Interviewer: How does a small helical protein grip a surface that mixes positive and negative charges with patches of hydrocarbon? Our target is a blue (type 1) copper domain-containing protein from Actinomycetota.

The target sequence: MKRLLSFSASVALLAACGGGGTSTPAETLPTGATVIKAVQSLRFDAKTYGPFAAGDIVIGYKNEDSVRHTLIIAKDNTKVPNFKLVIGQNGAVDSGTVTLDAGTYTLLCDVPGHSNMKATLTVE

The starting 72-residue minibinder: NLISEIRKFLNQFLENIILDLIDNIVEAEAAAAGGGETYEQGMRRKERYLRMLQPYKNRIIRRIIRIVRRLQ

Co-folded model of the target and the binder:
Amino acid sequence: MKRLLSFSASVALLAACGGGGTSTPAETLPTGATVIKAVQSLRFDAKTYGPFAAGDIVIGYKNEDSVRHTLIIAKDNTKVPNFKLVIGQNGAVDSGTVTLDAGTYTLLCDVPGHSNMKATLTVE
Amino acid sequence: NLISEIRKFLNQFLENIILDLIDNIVEAEAAAAGGGETYEQGMRRKERYLRMLQPYKNRIIRRIIRIVRRLQ
Repeated sequence: MKRLLSFSASVALLAACGGGGTSTPAETLPTGATVIKAVQSLRFDAKTYGPFAAGDIVIGYKNEDSVRHTLIIAKDNTKVPNFKLVIGQNGAVDSGTVTLDAGTYTLLCDVPGHSNMKATLTVE
Repeated sequence: NLISEIRKFLNQFLENIILDLIDNIVEAEAAAAGGGETYEQGMRRKERYLRMLQPYKNRIIRRIIRIVRRLQ
């Protein structure tokens, strides 16, 4: 009995951390943010995003796939510093603000093995 | 079956922890080096660190699965 209760408690705690159907809402994203989605077959939900006005851009990110994804921004093969979103499992959300000058950027997932997961971000 | 489902869950759970750790280490190393590293250079270090930690992840999973089998 005690061993079964320990296993049940551990499973319940992991389920709560993993977002069971009776726990935390699936998404808490800023109102009005552009929401980018990671989708099955290691892709973003569009090939292009924008154009955004130069300056502060609020980006939301939602996991609609079954594996971990990240979101980083690069220009000319250099990562834009101090910006990375992480969505660890199906239903996870993250958000952040990045300051960008006008230009064309690449959105990437930097999970090992996801190097073909790319999209274009335009800023004007 | 149950063992297969537990193994899948443990692998995903532990891999997320390991990748979060690796992300933090690689980002800190890049910042300490002055921020001139390309995303590809950082990716190669993440891949190396992930390979180094895989045996430890696999050992933890194996031990937990052995316990689960004894309780069946």

Designer: Every structure and effect here is predicted, and none is measured. The binder's first helix meets target Arg68, Lys84 and Gly88, while its second lies against target Asn77, Leu108, Asp110 and Pro112.

Interviewer: Which way does binding move with Asn24Ile/Gly42Glu?

Designer: Upward, in the prediction. On helix 2, Gly42 has no lasting contact, whereas glutamate forms a salt bridge with target Lys79, which binder Tyr39 now also touches. Position 24, on helix 1, makes no steady contact either way. The bridge plausibly helps, though neither mutation is tested alone. This becomes the working design.

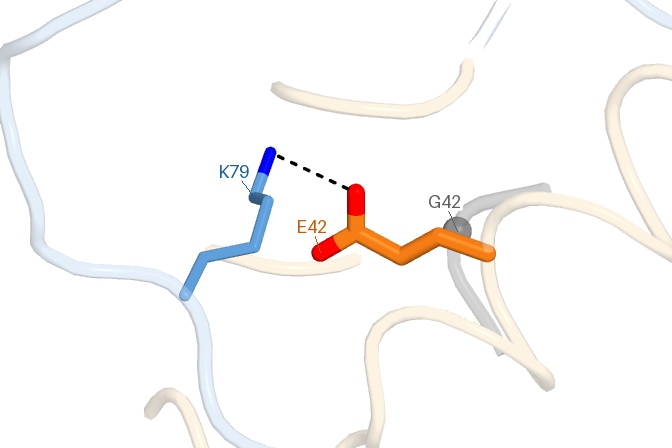
Gly42Glu beside target Lys79, with the old residue gray, the new orange and the target blue. These views use one predicted model apiece and draw its polar contacts as dashes; the text goes by what most predictions agree on, which may be fewer bonds.

Interviewer: Does Gln12Glu/Glu47Gln strengthen the hold?

Designer: No, predicted binding weakens. On helix 1, Gln12 grazes target Ser66, Gly88 and Gln89, while glutamate grazes only Ser66. Position 47, on helix 2, stays against target Pro112. Both mutations alter charge, and their effects cannot be separated.

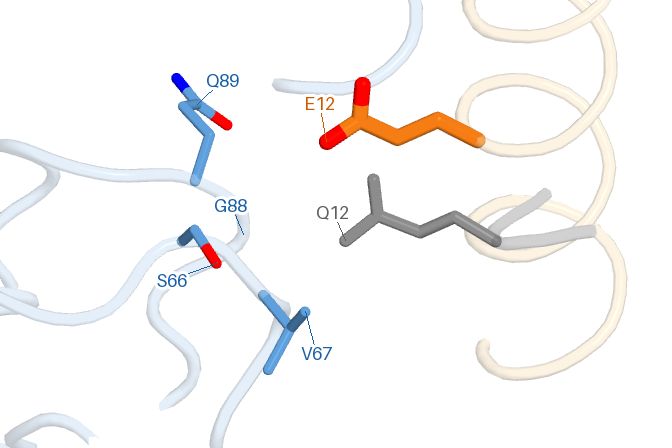
Gln12Glu with target Ser66, Val67, Gly88 and Gln89.

Interviewer: What would you anticipate from Asn16Tyr?

Designer: A predicted decline. Asn16, on helix 1, hydrogen-bonds to the backbone of target Gly88. Tyrosine rests against target Phe7, Arg68 and Gly88 but loses that bond, and the added packing apparently fails to compensate.

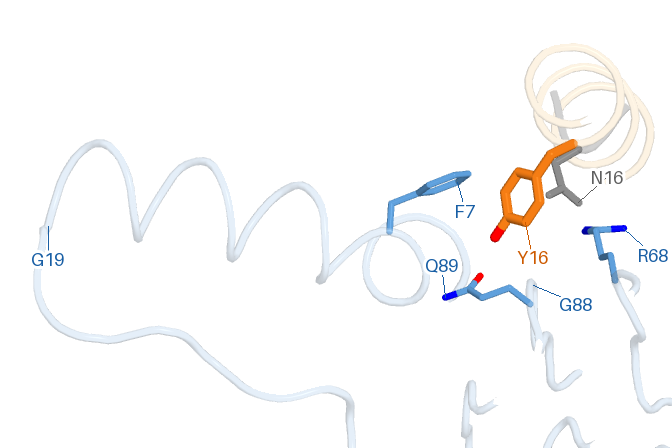
Asn16Tyr with target residues including Phe7, Arg68 and Gly88.

Interviewer: How does Glu42Arg/Leu50Val change affinity?

Designer: It is predicted to fall sharply. Arginine loses the bridge to target Lys79, while the shorter valine, on helix 2, still reaches target Pro112. Binder Glu27 also loses a bridge to target Lys84, and binder Tyr39 loses its backbone bond to target Asn77 and its Lys79 contact. Charge reversal is a likely cause, but valine may contribute.

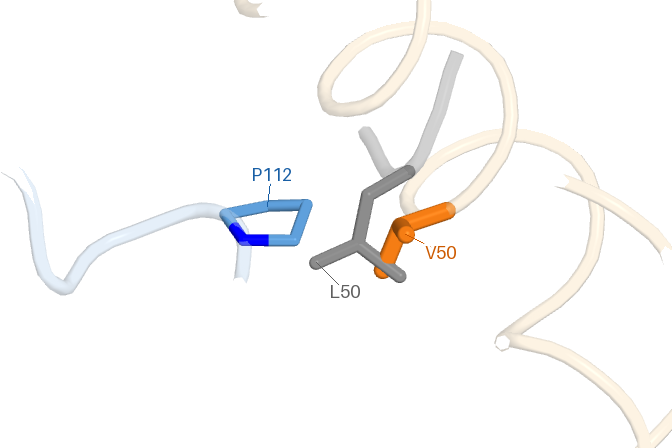
Leu50Val beside target Pro112.

Interviewer: In which direction does Thr38Asn take binding?

Designer: Neither, as modelled. This loop threonine leans on target Asn77, and asparagine only brushes it, suggesting that the contact matters little. Threonine stays.

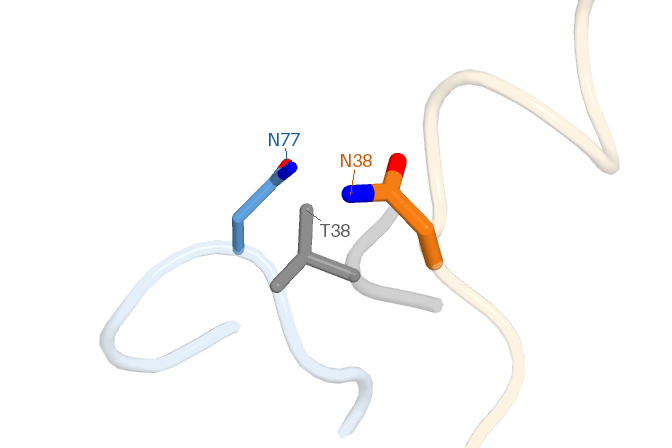
Thr38Asn beside target Asn77.

Interviewer: Does Asp20Leu/Tyr39Asn tighten the grip?

Designer: No, the computed grip loosens. Leucine cannot make the salt bridge from helix 1 to target Arg68. On helix 2, Tyr39 covers target Ala74, Asn77, Lys79 and Leu108, whereas the small asparagine merely skims that area. The binder shifts, gaining contacts with target Val111 and Ser115 that seem not to offset the losses.

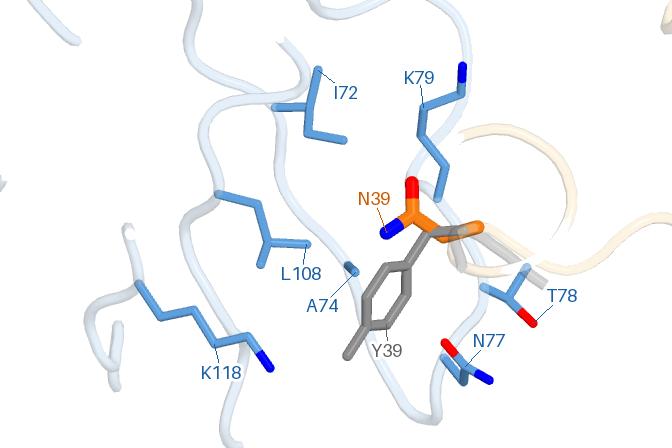
Tyr39Asn with target residues including Ile72, Asn77, Lys79 and Leu108.

Interviewer: What do you expect from Leu19Met?

Designer: Essentially no change in predicted binding. Both hydrophobic side chains reach target Arg68 and Pro112 from helix 1, although binder Met43 loses touch with target Val111. Leucine stays.

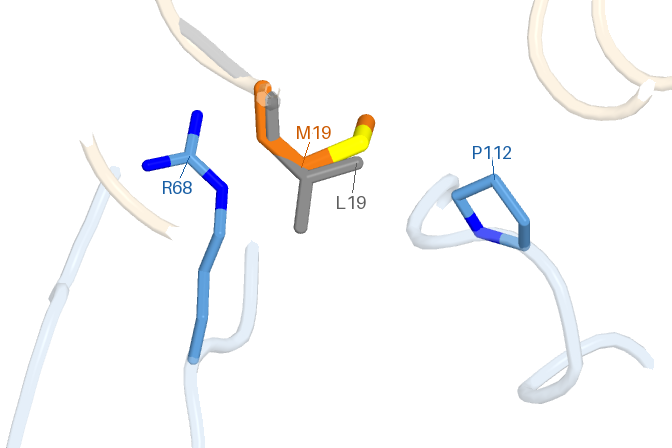
Leu19Met with target Arg68 and Pro112, the old binder overlaid on the new pose.

Interviewer: What does Asn16Leu do to affinity?

Designer: It lowers the predicted affinity. Leucine is similar in size, but its side chain cannot hydrogen-bond to target Gly88. It lies against target Arg68, and the binder moves. As with tyrosine, the missing bond is a reasonable explanation.

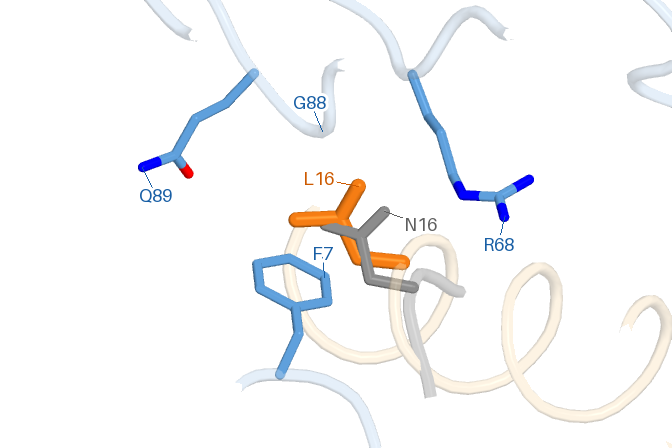
Asn16Leu with target Phe7, Arg68, Gly88 and Gln89, the old binder overlaid on the new pose.

Interviewer: Which way does Thr38Leu move binding?

Designer: Predicted binding stays about level. Leucine, like asparagine, hardly reaches target Asn77, so this loop position appears to tolerate polar and nonpolar residues alike. Threonine remains.

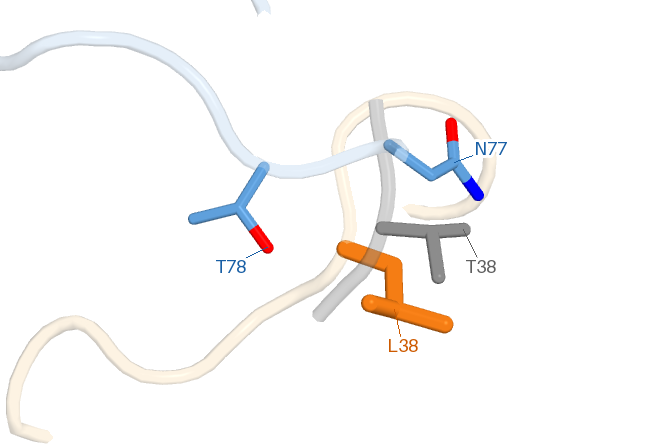
Thr38Leu with target Asn77 and Thr78.

Interviewer: Does Gln12Met strengthen binding?

Designer: No, modelled binding stays roughly where it was. Methionine trades glutamine's glancing contacts for packing against target Gln89, with no clear benefit, and is not kept.

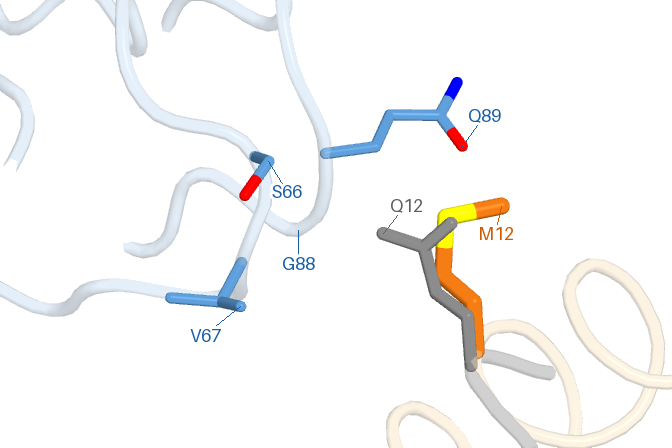
Gln12Met with target Ser66, Val67, Gly88 and Gln89.

Interviewer: What would you anticipate from Gln12Leu?

Designer: A predicted improvement. Leucine also settles against target Gln89, and binder Ile24 gains contact with target Leu4. Since methionine reaches Gln89 too, that contact alone is insufficient; leucine's branched, less flexible shape may fit better. Leu12 joins the working design.

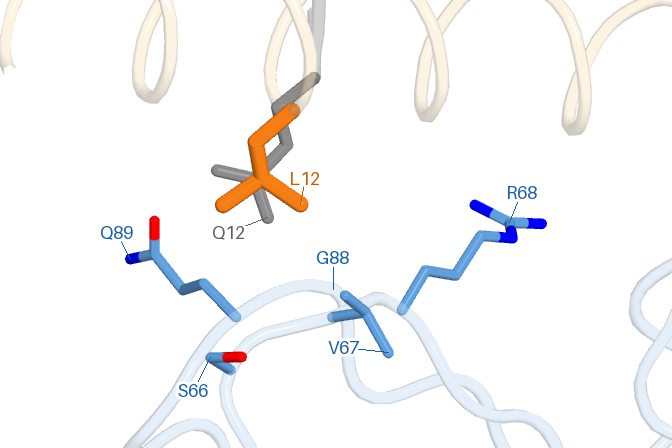
Gln12Leu with target residues including Val67, Gly88 and Gln89.

Interviewer: How does Leu19Ala/Lys46Glu change affinity?

Designer: Expected affinity drops steeply. The binder cannot be placed reliably, so its new contacts are unknown. Beforehand, Leu19 touches target Arg68 and Pro112, and Lys46, on helix 2, forms a salt bridge with target Asp110. Lost hydrophobic bulk, repulsion between acids, or both could be responsible.

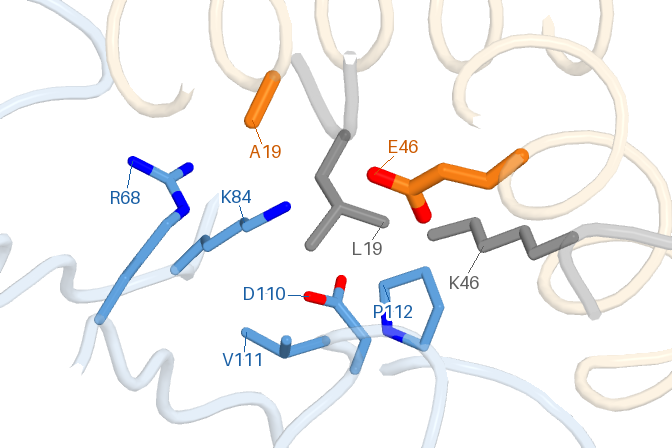
Leu19Ala/Lys46Glu with target Arg68, Lys84, Asp110, Val111 and Pro112.

Interviewer: Where does Leu12Glu/Glu15Asp take binding?

Designer: Far downward, in the prediction. Position 12 loses target Gln89, while position 15, also on helix 1, has no lasting contact before or after. Binder Asn16 and Ile24 lose their packing against target Arg68 and Leu4, respectively. Glutamate may suit position 12 poorly, but both variants containing it carry a second mutation.

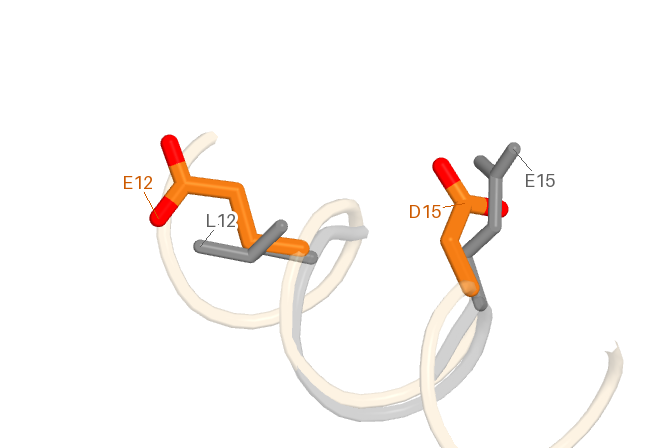
Leu12Glu/Glu15Asp, the old binder overlaid on the new pose, with no target residue near enough to draw.

Interviewer: Does Leu50Tyr strengthen the hold?

Designer: Yes, predicted binding strengthens. Both residues touch target Pro112, but aromatic rings often stack favorably against proline, which may explain the gain. Binder Tyr39 adds contact with target Asp110, and binder Lys46 with Pro112, while binder Met43 leaves target Val111. Tyr50 is carried forward.

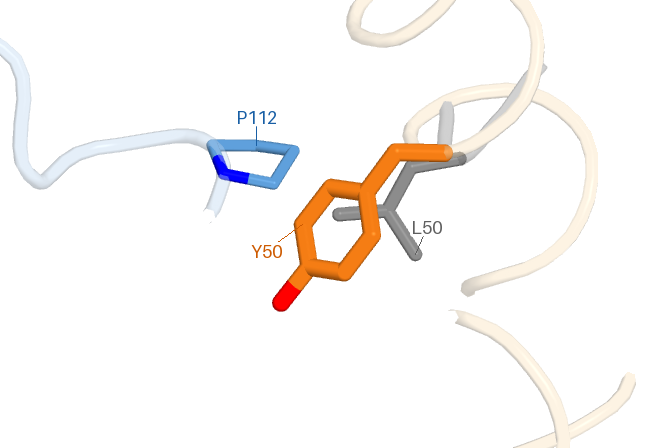
Leu50Tyr beside target Pro112, the old binder overlaid on the new pose.

Interviewer: What do you expect from Gln41Gly?

Designer: Essentially no change in computed binding, although the binder repositions. Neither residue at this helix 2 position engages the target steadily. Glutamine stays.

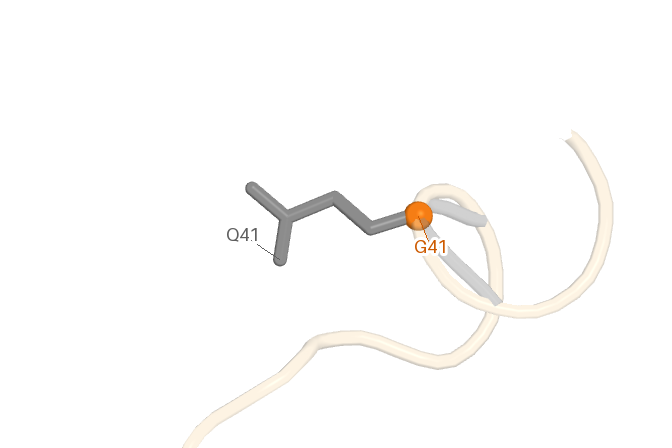
Gln41Gly, the old binder overlaid on the new pose, with no target residue near enough to draw.

Interviewer: How does Tyr39Phe affect affinity?

Designer: It is predicted to lower it. Phenylalanine keeps target Ile72, Lys79 and Leu108 but loses Asp110 and Asn77, including the backbone hydrogen bond. The binder shifts, and its Lys46 leaves target Pro112. The missing hydroxyl is not part of that backbone bond, so it may help indirectly by positioning the residue.

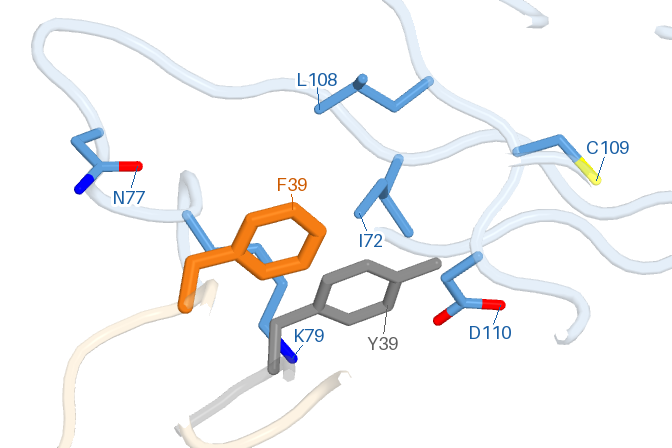
Tyr39Phe with target residues including Ile72, Asn77, Lys79, Leu108 and Asp110.

Interviewer: Which way does binding go with Asp23Trp?

Designer: Sharply downward, as modelled. From helix 1, aspartate bridges both target Arg68 and Lys84, while bulky, neutral tryptophan only rests on Lys84. The binder moves, gaining contacts with target Val111 and Gly113 but losing its Leu12 packing and the hydrogen bond from its Asn16 to Arg68. Negative charge seems valuable here despite nearby target Asp110.

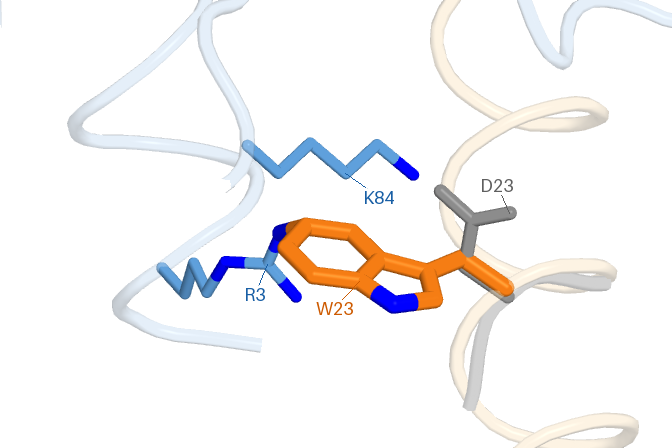
Asp23Trp with target Arg3 and Lys84, the old binder overlaid on the new pose.

Interviewer: Does Tyr50Arg strengthen binding?

Designer: No, predicted binding is much weaker. Arginine still touches target Pro112, but binder Leu12 loses target Val67, and binder Tyr39 and Glu40 lose packing against target Asn77. A flexible, charged chain is apparently a poor substitute for the ring.

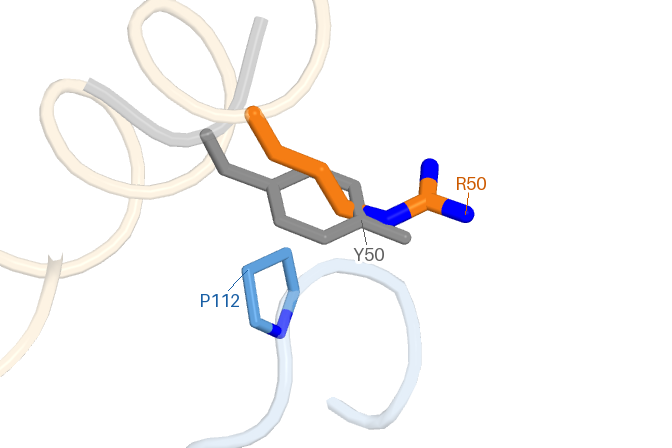
Tyr50Arg beside target Pro112.

Interviewer: Which design comes out best overall?

Designer: The one carrying Gln12Leu/Asn24Ile/Gly42Glu/Leu50Tyr. It is predicted to bind far better than the start, with a confidently modelled interface.

Its sequence: NLISEIRKFLNLFLENIILDLIDIIVEAEAAAAGGGETYEQEMRRKERYYRMLQPYKNRIIRRIIRIVRRLQ

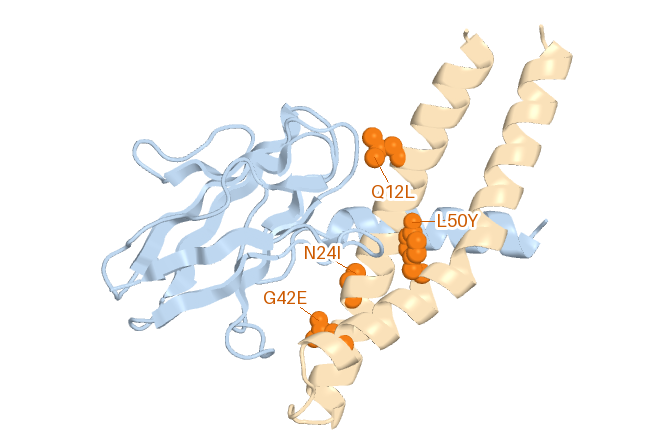
The final complex, with the target pale blue, the binder pale orange and the changed side chains as orange spheres.

Interviewer: What does this target want from a binder?

Designer: The predictions favor matched charges: acids at binder positions 20 and 23 for target Arg68, with Asp23 also reaching Lys84, an acid at 42 for target Lys79, and lysine at 46 for target Asp110. Of these, only position 23 is tested alone.

They also favor particular shapes on the binder: leucine at 12 against target Val67 and Gln89, asparagine at 16 for the backbone of target Gly88, leucine or methionine at 19 against target Arg68 and Pro112, tyrosine at 39 over the patch around target Leu108, and tyrosine at 50 against Pro112. Binder positions 38 and 41 appear tolerant.

They argue against replacing Asp23 with neutral bulk, sacrificing the Asn16 hydrogen bond, removing the Tyr39 hydroxyl or putting arginine at 50. With less certainty, because those mutations come in pairs, they also disfavor glutamate at 12 and charge reversals at 42 or 46.